Mutations in a minibinder against a DUF86 domain-containing protein

The target was a DUF86 domain-containing protein from an Acidobacteriota bacterium.

Target sequence: MKEHDDRFYLQHMRTCIANIEDDTSRGRAEFEQNRTERDAVMRNLQLLAESSMRLSDETRARFPDVEWRQMRKFRNVVVHDYTDIDYDVIWLIVSQHVPALKPQIERMLKEL

Starting binder sequence: SDDDDAAAADLARFLVFRLLDFLFNGDDDPDAVLRVLEEAFEAAADGMDEPERAEMREVMEIIRRILRRRKRRR

Predicted complex (target, then binder):
């Protein structure tokens, strides 16, 4: 039961990452000029972060090389503090953090 | 090279995670945070090939802009 739920959340995270990649494929300048694109990216970042927090303690224990503390900090920024967040911070998350997370999600889906 | 790609990913992860920690906790001096990140950048980026080094330089410039903005707001 828990393992089935974890696969659902990991699949959802993968979908969110793919959507973020699509939304930002035109680069930083388009991201800065396009409010609809920024809103879509923010929505997918929040869904990604919330899904990551729903993964079971058992799954987190199976993948200790994943930096789960940093995942929690990421979630707090995009969910609780985003009203004052500037889009330079969001761009760093999109361009650096999300690509680093993608292969970890793929590995967990493969090994779960 | 593959080693330079891994070093760039490690540096980017450290820079971004330290920045997120500052933004979440909010108690640190932005100048002190910037000094730590500048030192990490200098220690790691100077050994990278230019494509990776240039990318990390751009990341660092964005971080400088963020932290200078936060200094003015404090």
């Amino acid at each position: 039961m828990k393992e089935h739920d974890d696969r659902f959340y990991l699949q959802h995270m993968r979908t969110c990452i793919a959507n973020i990649e699509d939304d930002t494929s035109r680069g930083r300048a388009e991201f800065e000029q396009n409010r609809t694109e920024r809103d879509a990216v923010m929505r997918n970042l929040q869904l990604l972060a919330e899904s990551s927090m729903r993964l079971s303690d058992e799954t987190r224990a199976r993948f200790p090389d994943v930096e789960w503390r940093q995942m929690r900090k990421f979630r707090n920024v995009v969910v609780h503090d985003y009203t004052d967040i500037d889009y330079d911070v969001i761009w760093l998350i999109v361009s650096q953090h999300v690509p680093a997370l993608k292969p970890q999600i793929e590995r967990m889906l493969k090994e779960l | 090279s593959d080693d330079d790609d891994a070093a760039a990913a490690d540096l980017a992860r450290f820079l971004v995670f330290r920045l997120l920690d500052f933004l979440f906790n909010g108690d640190d001096d932005p100048d002190a945070v910037l000094r730590v990140l500048e030192e990490a950048f200098e220690a790691a980026a100077d050994g990278m090939d230019e494509p990776e080094r240039a990318e990390m330089r751009e990341v660092m410039e964005i971080i400088r802009r963020i932290l200078r903005r936060r200094k003015r707001r404090r």

All structures and effects described here were computed, and none was confirmed by experiment.

1. Predicted binding strength for the I62R mutant was far lower than for the starting binder. In helix 3, I62 had rested against target R28, D88 and L92. Arginine formed a salt bridge with D88 but brought its positive charge close to R28, and binder F17 lost contact with target E67. Repulsion and poorer nonpolar packing may have outweighed the bridge.

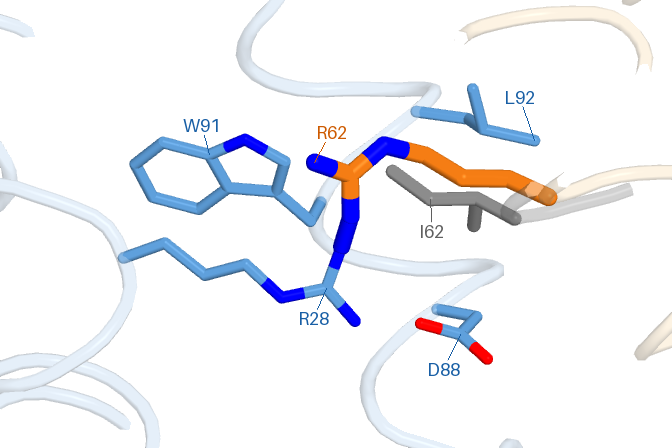
I62R beside target R28, D88, W91 and L92, with the old side chain in gray, the new one in orange and target residues in blue. Dashes in these pictures mark polar contacts in a single prediction; the discussion ignores those that don't recur across predictions.

2. For the F17K mutant, predicted binding persisted essentially unchanged. F17, in helix 1, had lain against target E67, Q70 and H97. Lysine kept Q70, lost H97 and formed a salt bridge with E67, while binder F24 gained contact with target K73. The charge pair may have compensated for the missing ring.

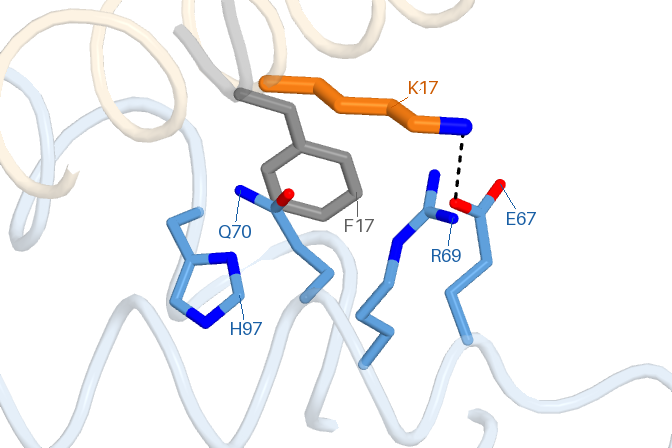
F17K with target E67, R69, Q70 and H97.

3. In this binder, R65W reduced predicted binding. R65, in helix 3, had formed a salt bridge with target D88, despite lying near the like charge of target R28. Tryptophan offered D88 a neutral hydrogen bond, apparently a poor substitute for the charge pair.

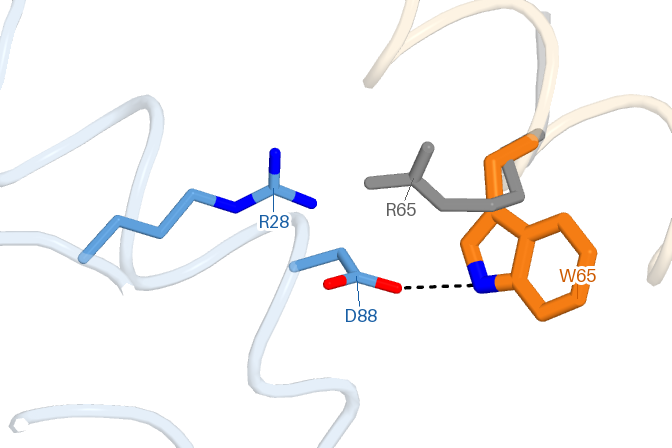
R65W with target R28 and D88.

4. The prediction for A12L was a large loss of binding. Both alanine and leucine at this helix 1 position lay against target Q96, so the contacts alone did not explain the drop. There may have been too little room for the larger side chain.

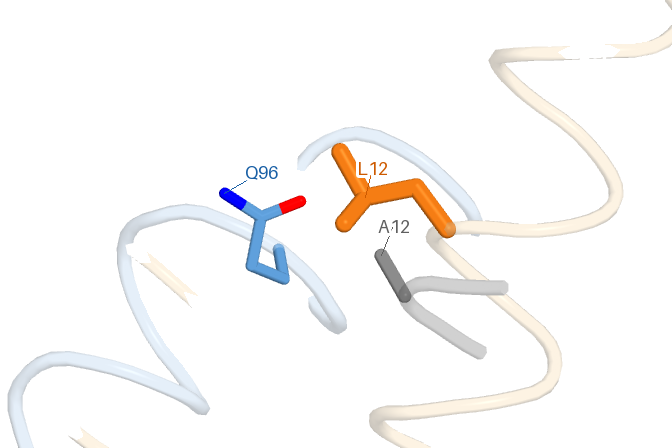
A12L with target Q96.

5. With R65H, the binder was expected to hold the target more loosely. Histidine, shorter than arginine and mostly uncharged, only grazed target D88. Like tryptophan, it removed the like charge near target R28 but gave up the salt bridge, suggesting that the attraction mattered more than the repulsion.

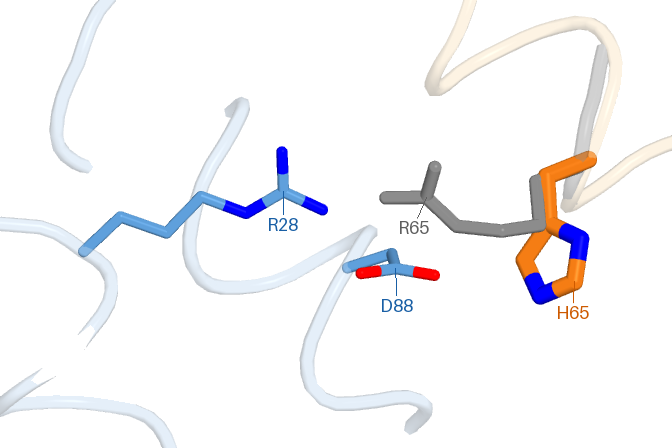
R65H with target R28 and D88.

6. In brief, the predicted effect of I66L was much worse binding. I66, in helix 3, had nestled against target D88 and V89. Leucine kept both and also reached target D86, while binder F17 lost contact with target E67. The two side chains are isomers, so the position of the branch may have mattered, although the contacts gave no clear cause.

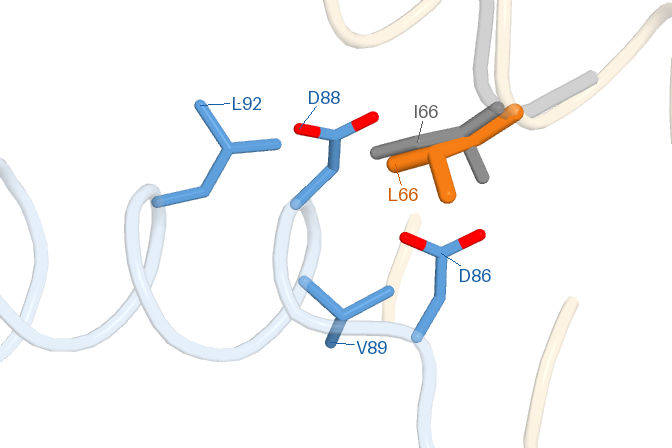
I66L with target D86, D88, V89 and L92.

7. Modelled binding strength for the L20M mutant was about level with the current lead, still the starting binder. L20, in helix 1, had met a hydrophobic patch formed by target F74, V77 and I93. Methionine retained only F74, yet a flexible nonpolar side chain seemed to be sufficient.

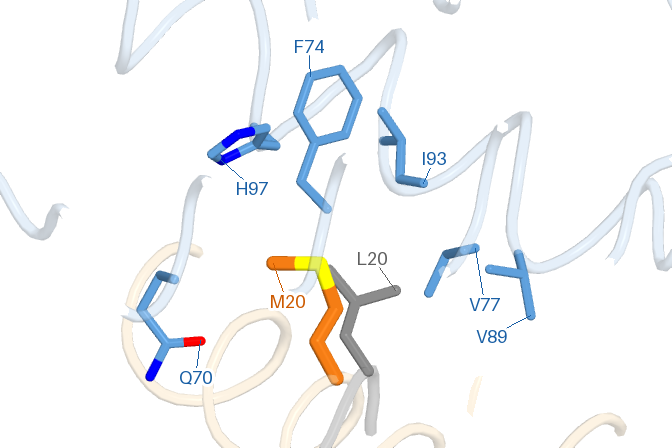
L20M with surrounding target residues, including F74, V77 and I93.

8. For the I62G mutant, predicted binding deteriorated sharply. Glycine abandoned the contacts with target R28, D88 and L92, and binder F17 again lost target E67. Glycine can also destabilize a helix. Together with I62R, this suggested that the site needed nonpolar bulk.

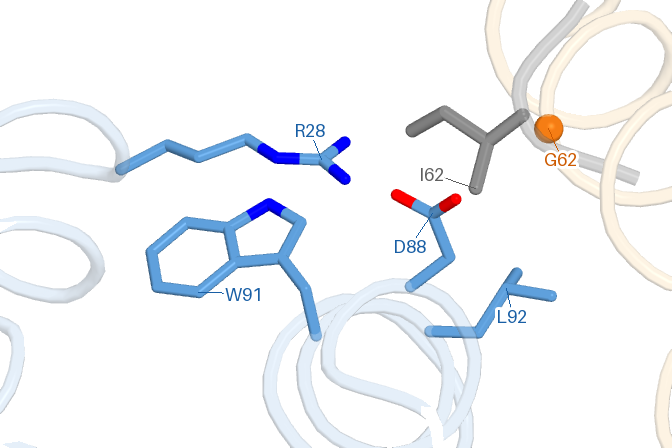
I62G with target R28, D88, W91 and L92.

9. In this binder, A12S did not appreciably alter predicted binding. Serine replaced alanine's nonpolar contact with target Q96 by a hydrogen bond to the same residue. Its small hydroxyl group was apparently accommodated, but brought no net advantage.

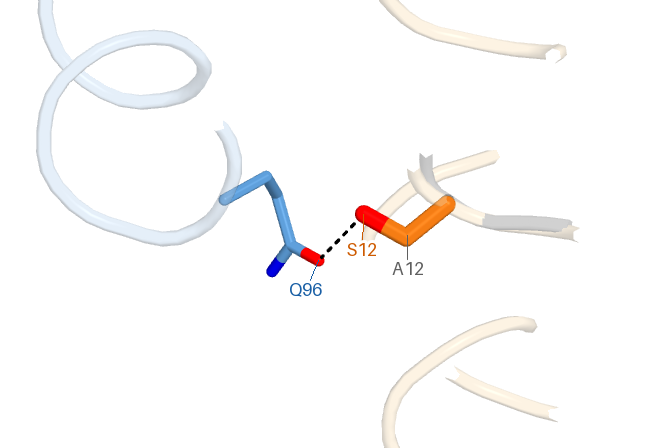
A12S with target Q96.

10. The prediction for A12G was a gain in binding. Glycine only brushed target Q96, but binder V16 now reached target L92, and binder F24 reached target K73. Removing the methyl group may have let helix 1 settle more favorably, a reading consistent with the tolerance of serine and the penalty for leucine. This mutant became the current lead, and A12G was carried forward.

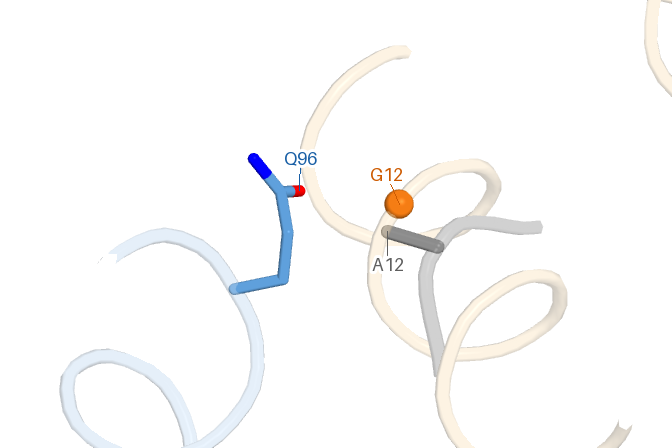
A12G with target Q96.

11. With F17Y added, the binder was expected to hold the target about as before. Tyrosine preserved the ring's contacts with target E67, Q70 and H97 and added a hydrogen bond to H97. Such a bond can gain little when it merely replaces one to water. The current lead kept F17.

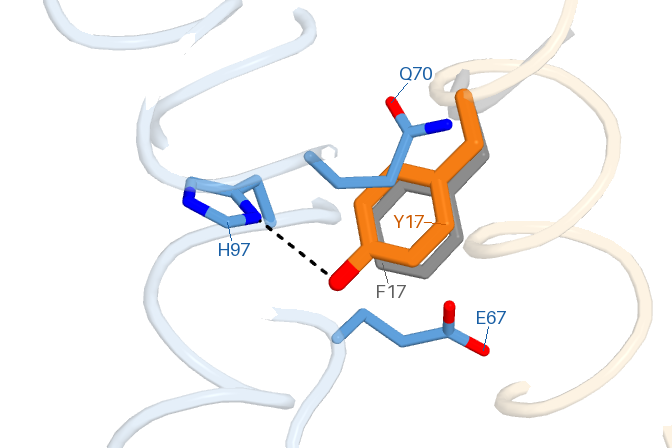
F17Y with target E67, Q70 and H97.

12. In brief, the predicted effect of V16Q was far worse binding. V16, in helix 1, had sat against target L92 and Q96. Glutamine kept L92 but exchanged Q96 for target I93 and H97. Binder L20 regained contact with target V77, while binder E55 lost a hydrogen bond to Q96. A longer, polar side chain probably fitted poorly beside the hydrophobic L92 and I93.

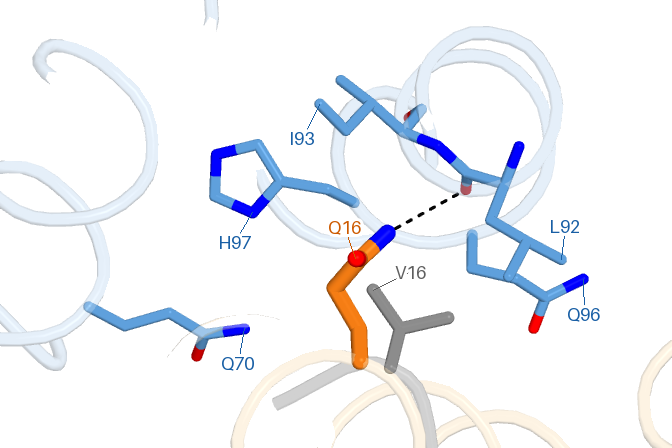
V16Q with target Q70, L92, I93, Q96 and H97.

13. Predicted binding strength for the F24N mutant was higher than for the current lead. F24, in helix 1, had leaned on target K73 and N76. Asparagine stayed against K73 and formed hydrogen bonds to its backbone and to N76, while binder L20 and L23 both gained contact with target V77. The compact amide probably suited these polar partners and made room for neighboring side chains to pack. The mutant carrying A12G and F24N became the current lead.

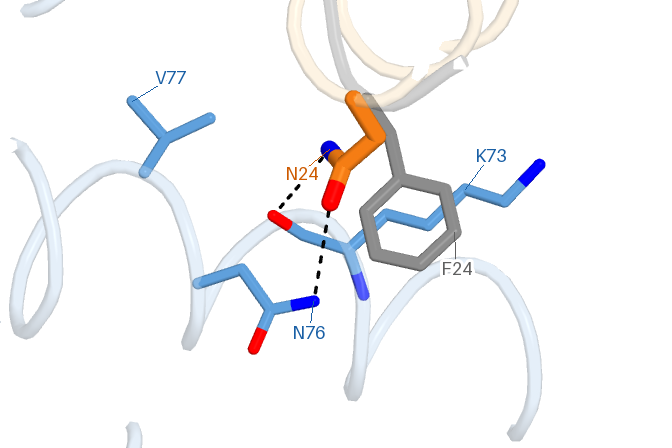
F24N with target K73, N76 and V77.

14. For F17Y, now made in the lead containing N24, predicted binding remained essentially unchanged. Tyrosine lay against target E67 and Q70 but lost H97 altogether. As with lysine earlier, contact with H97 from this position appeared dispensable.

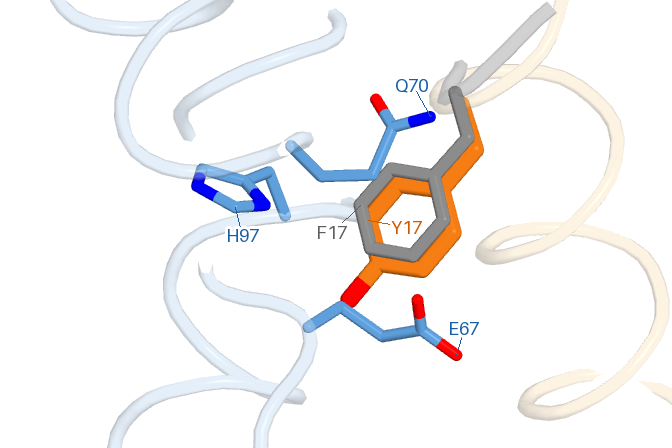
F17Y with target E67, Q70 and H97.

15. In this binder, I63V made little difference to predicted binding. I63, in helix 3, had rested on target L92, which the shorter valine hardly reached. That contact therefore seemed to contribute little, and the current lead kept isoleucine.

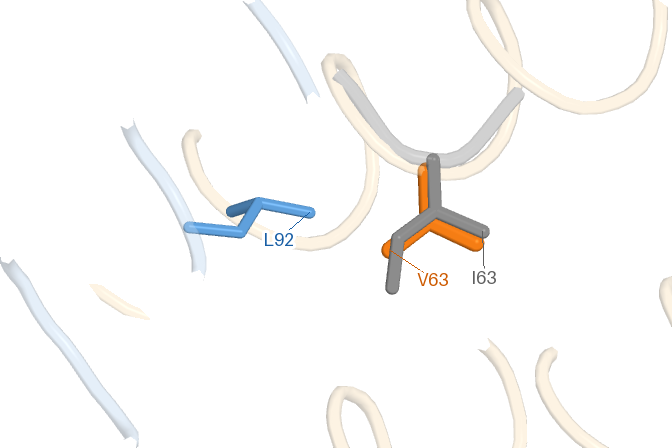
I63V with target L92.

16. The prediction for E39A was no real change in binding. Neither glutamate nor alanine at this helix 2 position made a stable contact with the target, which probably explained why the charge could be removed without effect. The mutation was not retained.

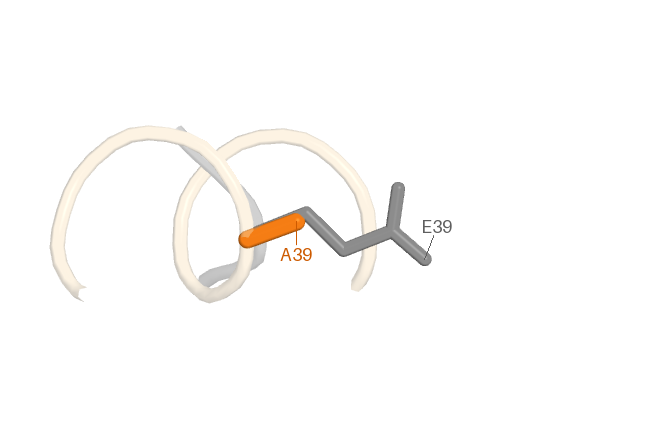
E39A, with no target residue close enough to be drawn.

The best design overall was mutant 13, carrying A12G and F24N. Its interface was modelled with confidence, and its predicted binding was far better than that of the starting binder.

Final binder sequence: SDDDDAAAADLGRFLVFRLLDFLNNGDDDPDAVLRVLEEAFEAAADGMDEPERAEMREVMEIIRRILRRRKRRR

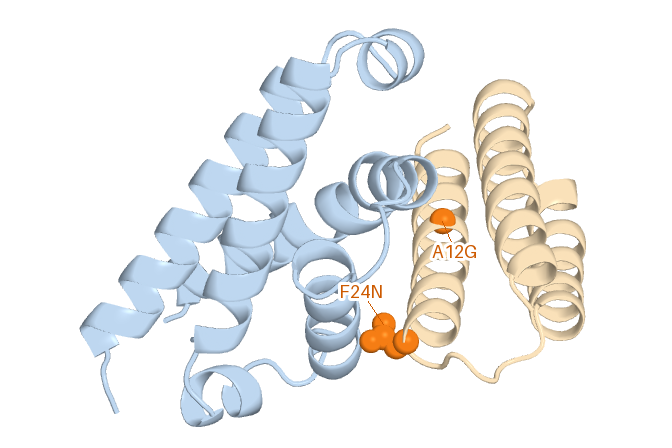
The final complex, with the target in pale blue, the binder in pale orange and the mutated positions, A12G and F24N, as orange spheres.

Against this target, the predictions favored a nonpolar center with matched polar groups around it. In binder helix 1, they favored glycine at position 12 beside target Q96, valine at 16 against target L92 and Q96, and asparagine at 24 to hydrogen-bond with target K73 and N76. Leucine or methionine served at 20 against target F74, and position 17 accepted phenylalanine, tyrosine or lysine. In helix 3, they favored isoleucine at 62 and 66, covering target L92 and V89 respectively, and arginine at 65 to pair with target D88.

Other binder residues supported the modelled interface but were never varied. L23 and V59 supplied nonpolar packing, E55 hydrogen-bonded to target Q96, D21 paired with target K73, and R69 paired with target D86 and D88. The changes the predictions argued against were added bulk at 12, a long polar side chain at 16, a positive charge or an empty space at 62, loss of the salt bridge at 65, and even the seemingly conservative leucine at 66.